A binder for this site on a nucleotidyltransferase family protein from Sulfurimonas faced a mixed chemical problem. Hydrophobic and aromatic side chains lay among acids and bases, so covering the greasy parts risked burying a charge without a partner.

The target sequence: MTLNSIINFLHEHKDELKQDYYVEEIGVFGSYAKHQEKESSDIDFFVKFSQKSYRNLTRLYDYFEKAFGKKVDIITEHKNMRPSLRREIQSSIIYG

The starting design, a nanobody: EVQLVESGGGLVQAGGSLRLSCVASGIDNIFGNIAWYRQPPGNERDWVATISFFRIKYADSVKGRFTVSRDNAKNTLYLQMNSLEPEDTATYYCWDTVTEIWGQGTLVTVSS

Predicted starting complex, target first:
């Protein structure tokens, strides 16, 4: 599993993610984006939903775990986002 | 509606331990992005720790002393606080990043 294959998947399913999963924006950050991933590494996604809810978040977790066969972590935009987390995301994020 | 209720706060001597609980209701799955914050007297709320499905992150000031865990059957998130110092005195809140709801808070006082 590589960054390129993850980004290609996001591009190939862009319309589905937008229409069926309410994903307005999505990017990869963290170890995969820095090419520092291990076999055990989670894939870190930063997602902005057009409609943020537990249902939409849970469905997206399920979708990605089935697609990639490994654990993912989904960070969503919210009003208390820490500046240090925002800098971490911004410094490495590769948008799909 | 989502509600978060913190408990377990109290008075403890420096060097002591406390375990805080955050009980969630109105959520089908409590494993969303929930965070612990604390507000020292007269100060702004500071981030302490965040738990998501598979990752836990801590503020540098509590790393090694505080541990977050969860009990899915009870819809409960825990904050285990060890080696407490007077600077850890604060009202501790849990925050749901999805619904953006705060709990009401639980007061922790650490005396020397």
């Amino acid at each position: 599993m590589t960054l390129n294959s993850i980004i290609n998947f996001l591009h190939e399913h862009k319309d589905e993610l937008k229409q069926d999963y309410y994903v307005e924006e999505i990017g990869v950050f963290g170890s995969y984006a820095k090419h520092q991933e291990k076999e055990s590494s989670d894939i870190d996604f930063f997602v902005k939903f057009s409609q943020k809810s537990y249902r939409n978040l849970t469905r997206l977790y399920d979708y990605f775990e089935k697609a990639f066969g490994k654990k993912v972590d989904i960070i969503t935009e919210h009003k208390n986002m820490r500046p240090s987390l925002r800098r971490e995301i911004q410094s490495s994020i590769i948008y799909g | 509606e989502v509600q978060l209720v913190e408990s377990g706060g109290g008075l403890v001597q420096a060097g002591g331990s406390l375990r805080l609980s955050c009980v969630a209701s109105g959520i089908d799955n409590i494993f969303g992005n929930i965070a612990w914050y604390r507000q020292p007297p007269g100060n702004e709320r500071d981030w302490v720790a965040t738990i998501s499905f598979f990752r836990i992150k801590y503020a540098d000031s509590v790393k090694g002393r505080f541990t977050v865990s969860r009990d899915n059957a009870k819809n409960t998130l825990y904050l285990q606080m060890n080696s407490l110092e007077p600077e850890d005195t604060a009202t501790y809140y849990c925050w749901d990043t999805v619904t953006e709801i705060w709990g009401q808070g639980t007061l922790v006082t650490v005396s020397s």

All structures and binding outcomes here were computed by a predictive model, not measured. Residues are numbered sequentially along each chain, without an antibody numbering scheme. The start, which had no reliable pose on the target, served as the first working design.

The first candidate carried I27T+S52V+R55Y+T97H, and the modelled interaction got weaker. These replacements spanned all three binding loops, trading a charged CDR2 residue for an aromatic one among other changes. Neither version docked convincingly, so no contact could explain the decline.

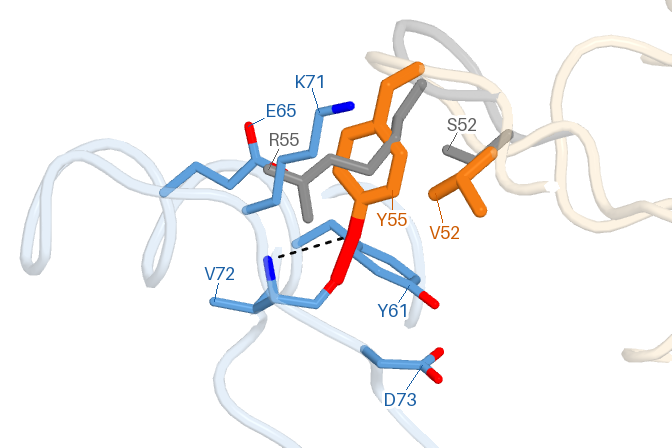
R55Y and S52V near target Tyr61, Glu65 and Asp73, with the old binder laid onto the new pose, old side chains gray, new ones orange and target residues blue. Throughout, dashed lines are the polar contacts of just the one model drawn; the text follows the consensus of the predictions, so the two can differ.

With R55H+T97A, the binder was less likely to bind, by the model. It gave up an arginine's positive charge in CDR2 and a hydroxyl in CDR3, but its placement remained too uncertain to say whether either mattered.

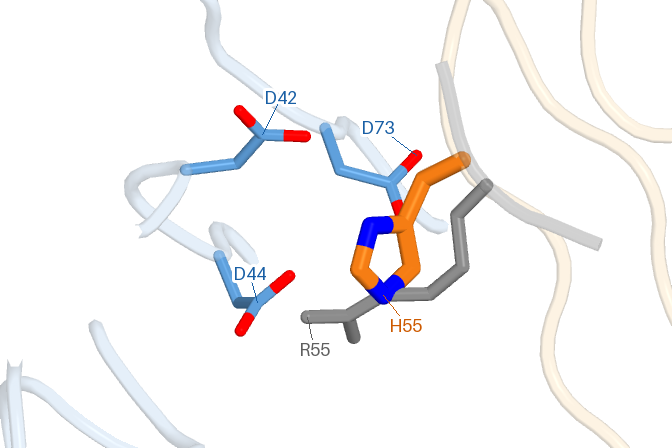
R55H with target Asp42, Asp44 and Asp73.

F53Y+D96I left the modelled interface about the same. Adding a hydroxyl in CDR2 and making a CDR3 acid hydrophobic produced no dependable pose, and the start was retained.

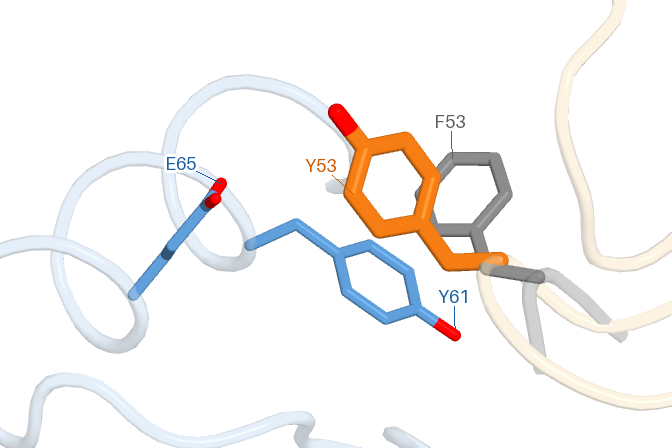
F53Y with target Tyr61 and Glu65.

Under N29F+G32A+F54W+T99S, the modelled interface deteriorated. The extra aromatic bulk in CDR1 and CDR2 came without a settled docking position, leaving the cause unknown.

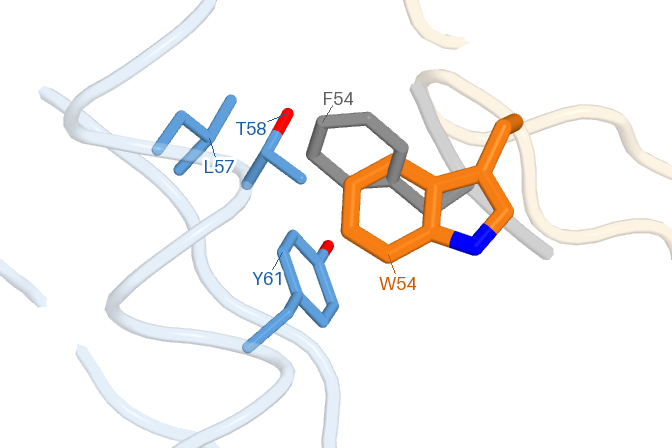
F54W near target Leu57, Thr58 and Tyr61, with the old binder laid onto the new pose.

Next came N33E+F54R+K57Y+V98I, and the modelled interface improved. A credible pose emerged. The binder's Glu33 lay against target Ile75 and hydrogen-bonded to target Thr76, including its backbone. In CDR3, Ile98 nestled against the target's Lys52, Ser53, Tyr54 and Leu57, a suitable setting for a branched hydrocarbon.

In CDR2, Arg54 rested on target Lys71 and Asp73, despite sharing the lysine's charge, while Tyr57 grazed target Phe29 and Ile75. No single replacement could be credited, and all four entered the working design.

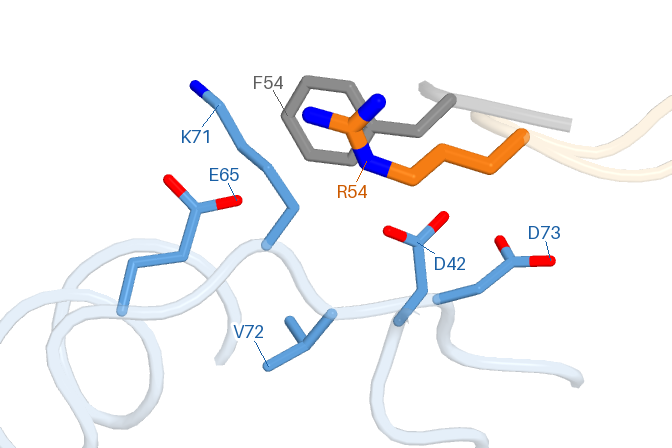
F54R with target Asp42, Glu65, Lys71 and Asp73.

G32K+E33D+R54F+I98V made the modelled interaction weaker, and the pose became uncertain again. Binder positions 54 and 98 had reverted to their starting residues. The shorter Asp33 may have fallen short of target Thr76, and Lys32 put a charge where glycine had skimmed the target's Tyr54 and Leu57. Any of these could have contributed.

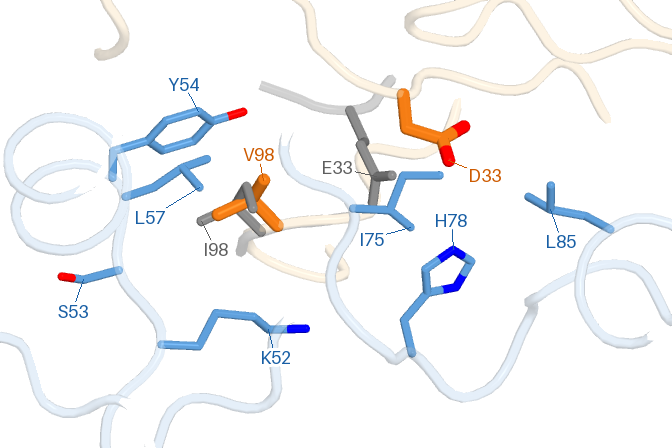
I98V and E33D with target Tyr54, Leu57, Ile75 and His78.

The candidate with S52E+R54N+T97S+I98P was far less likely to bind, by the model, and also lacked a reliable pose. The binder's Ser52 had hydrogen-bonded to target Asp73, so glutamate there plausibly set acid against acid. Asn54 offered less reach than arginine, Ser97 trimmed a residue that had leaned on target His78, and proline constrained the CDR3 backbone where isoleucine had fitted.

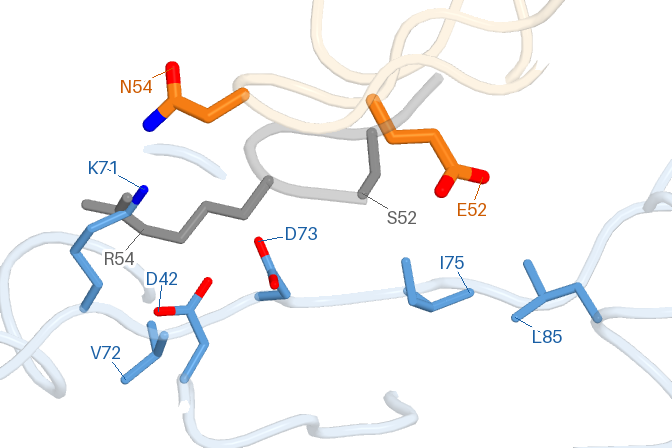
R54N and S52E with target Lys71, Asp73 and Ile75.

With F31L+F53K, the modelled interaction got much stronger. The binder's Phe31 had lacked a steady partner, whereas Leu31 met target Thr58. Its Lys53 kept the contact phenylalanine had made with target Tyr61, adding a salt bridge to target Glu65 and a hydrogen bond from its backbone to target Asp73. Lysine probably suited this spot because its carbon chain could lie on a ring while its tip reached an acid.

Elsewhere, framework Trp47 picked up target Leu85, and binder Glu100 left target Lys79. The pair was carried forward together.

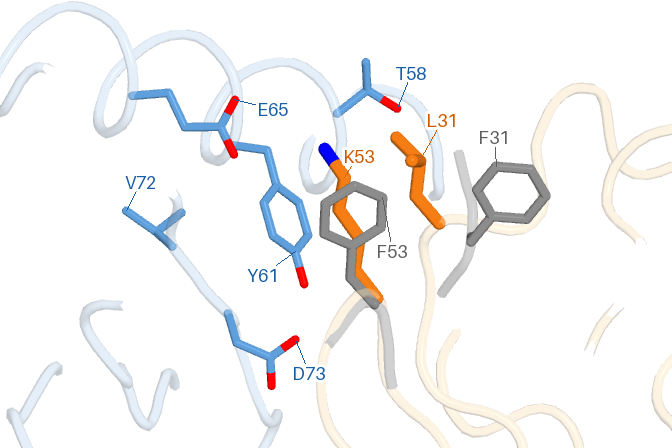
F53K and F31L with target Thr58, Tyr61, Glu65 and Asp73.

After E33D+S52E+K53L+R54H, the modelled interface deteriorated sharply. The binder's Asp33 lost the hydrogen bonds to target Thr76, and Leu53 still touched target Tyr61 but could not pair with Glu65. Binder Arg54 had by now been bridging to Glu65 too, and bonding to the backbone of target Val72; histidine managed only a hydrogen bond to target Asp73. Binder Glu52 abandoned Asp73 for a salt bridge with distant target Arg82, suggesting a shifted pose.

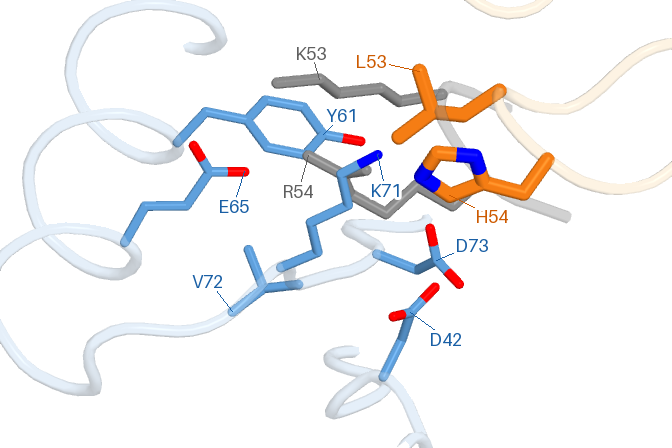
R54H and K53L with target Tyr61, Glu65, Val72 and Asp73.

G32L+S52T+R55N+E100D made the nanobody more likely to bind, by the model. Its Leu32 settled on the target's Tyr54 and Leu57, where glycine had offered almost nothing. Its Thr52 preserved serine's hydrogen bond to target Asp73 and added packing on target Ile75, presumably through the extra methyl. Its Asn55 exchanged arginine's salt bridge with target Asp44 for hydrogen bonds to Asp44 and Asp73.

Binder Tyr57 also closed in on target Phe29. Against these gains, binder Asp100 lost the salt bridge to target Lys52, and Leu31 left target Thr58. The whole set joined the working design.

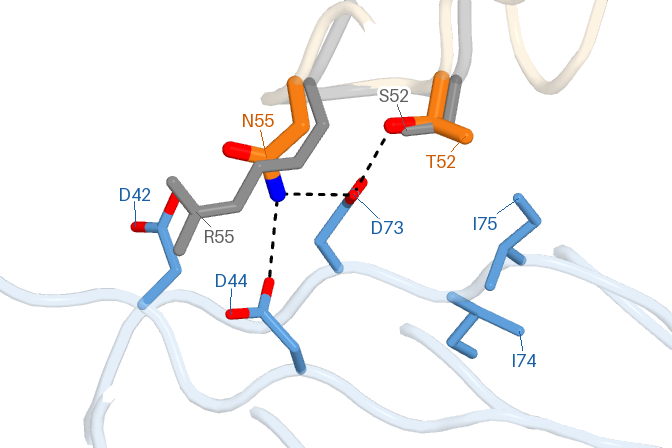
R55N and S52T with target Asp44, Asp73 and Ile75.

The modelled interaction got much weaker with I30T+K53F+R54K+Y57Q. Binder residue 30 lost its backbone hydrogen bond to target Tyr54, and Phe53 stayed on target Tyr61 without the backbone bond to Asp73. The binder's Lys54 remained near target Lys71 but lacked arginine's links to Glu65 and the Val72 backbone. Its Gln57 only brushed target Ile75 and Leu85, which tyrosine had covered along with Phe29, so a flexible amide seemed a poor substitute for the ring.

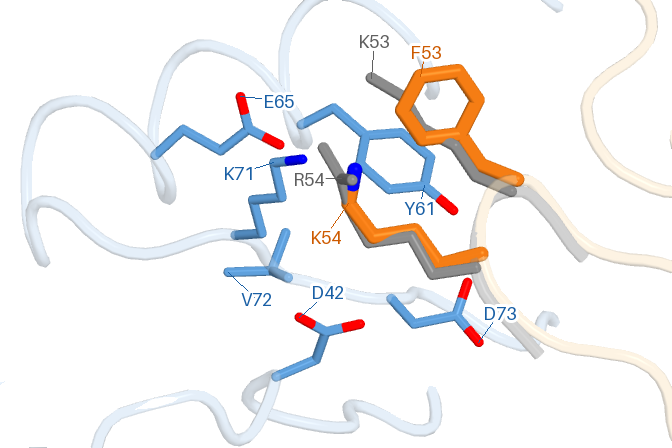
R54K and K53F with target Tyr61, Glu65, Lys71 and Asp73.

For I30M+T52S+R54K+T97N, the modelled interface deteriorated. The binder's Met30 had no steady contact, Ser52 gave up the packing on target Ile75, and Lys54 again missed target Glu65 and the Val72 backbone. Binder Asn97 formed new hydrogen bonds with target Lys52 and Thr76, but these apparently did not offset the losses.

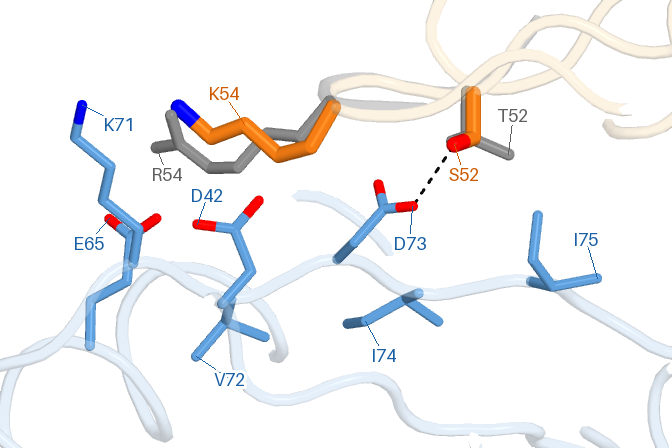
R54K and T52S with target Glu65, Val72, Asp73 and Ile75.

T50V+R54Y left the modelled interaction essentially unchanged. The binder's Tyr54 surrendered the salt bridge to target Glu65, but lay along target Lys71, Val72 and Asp73 without charge repulsion. Binder Val50 sat more firmly on target Leu85, and framework Glu44 paired with target Arg82. Gains may have balanced losses, so arginine did not appear indispensable, though it stayed in the working design.

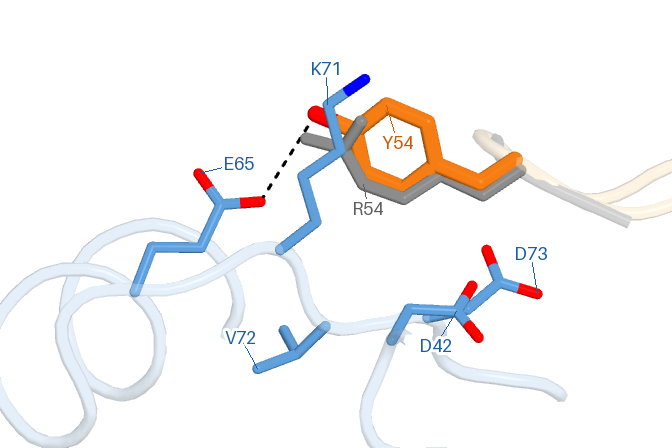
R54Y with target Glu65, Lys71, Val72 and Asp73.

A candidate bearing L32I+R54G was less likely to bind, by the model. The binder's Ile32 touched the same target residues as leucine, Tyr54 and Leu57, while its Gly54 retained only the backbone hydrogen bond to target Asp73. Losing the side chain that covered this stretch of target was the likelier cause, although the two replacements were not separated.

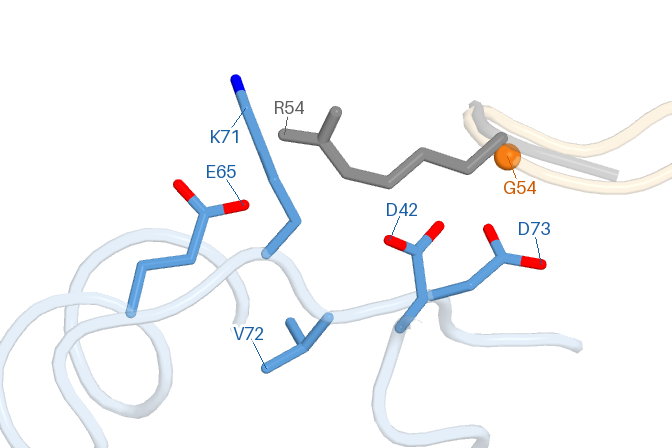
R54G with target Glu65, Lys71, Val72 and Asp73.

With T97S+T99R, the modelled interface held about level. The binder's Ser97 had a looser hold on target His78, and Arg99 lay on target Tyr54 as threonine had, while binder Ile27 slipped off that ring. These CDR3 positions seemed fairly tolerant, but the pair was not adopted.

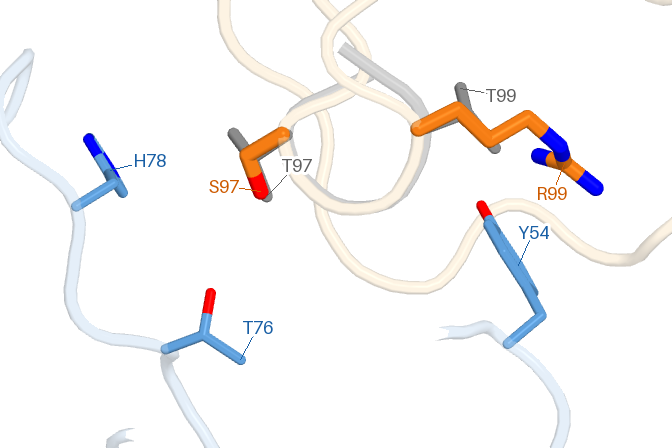
T97S and T99R with target Tyr54, Thr76 and His78.

Y57F+T99W made the modelled interaction weaker. The binder's Phe57 still covered target Phe29, Ile75 and Leu85, and Trp99 still met target Tyr54. The contacts did not reveal whether the missing hydroxyl or the added bulk was responsible.

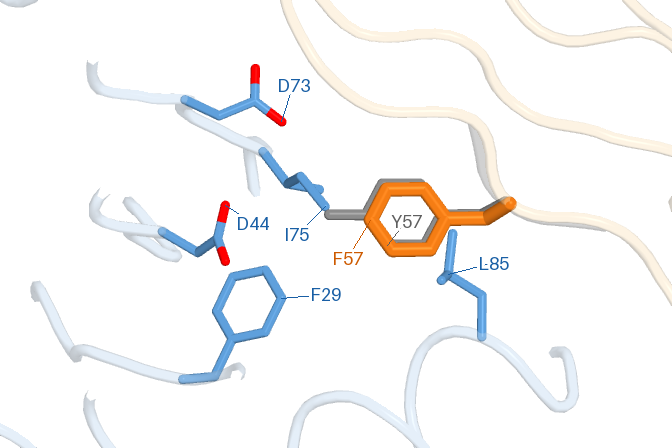
Y57F with target Phe29, Ile75 and Leu85.

The best design overall therefore carried F31L+G32L+N33E+S52T+F53K+F54R+R55N+K57Y+V98I+E100D. It was far more likely to bind than the start, by the model, although its predicted interface was only moderately confident.

Its sequence: EVQLVESGGGLVQAGGSLRLSCVASGIDNILLEIAWYRQPPGNERDWVATITKRNIYYADSVKGRFTVSRDNAKNTLYLQMNSLEPEDTATYYCWDTITDIWGQGTLVTVSS

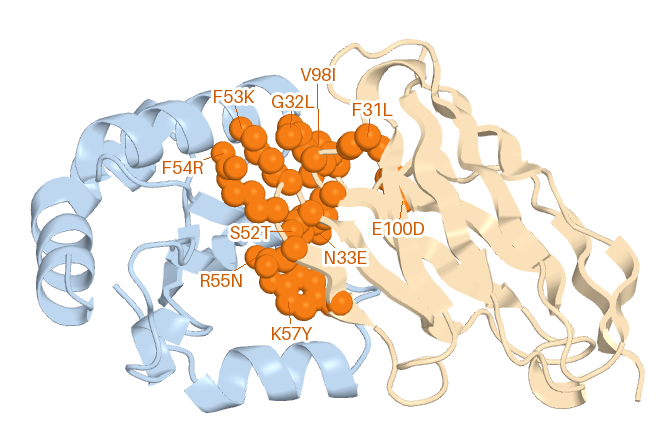
The whole final complex, with the target pale blue, the binder pale orange and side chains differing from the start as orange spheres.

The predictions favored a CDR2 that met the target's acidic region around Asp73 with hydrogen-bond donors: threonine at binder position 52, asparagine at 55, and the backbone of 53 and 54. Long side chains suited the latter two, with lysine at 53 lying on target Tyr61 and arginine at 54 reaching target Glu65. Tyrosine at 54 was comparable when accompanied by Val50.

Around the target's Tyr54 and Leu57, the model preferred aliphatic side chains, namely leucine at binder position 32 and isoleucine at 98, with Ile30 contributing a backbone bond. It also favored glutamate at 33, long enough to hydrogen-bond to target Thr76, and tyrosine at 57 over target Phe29, Ile75 and Leu85. Binder Trp95 and framework Tyr37, Asp46 and Trp47 engaged the target from His78 to Leu85, but were never varied.

The predictions argued against an acid at binder position 52, a shortened acid at 33, a purely hydrophobic residue at 53, a small one at 54 and loss of the ring at 57. Because every candidate combined replacements, each of these preferences remained an inference.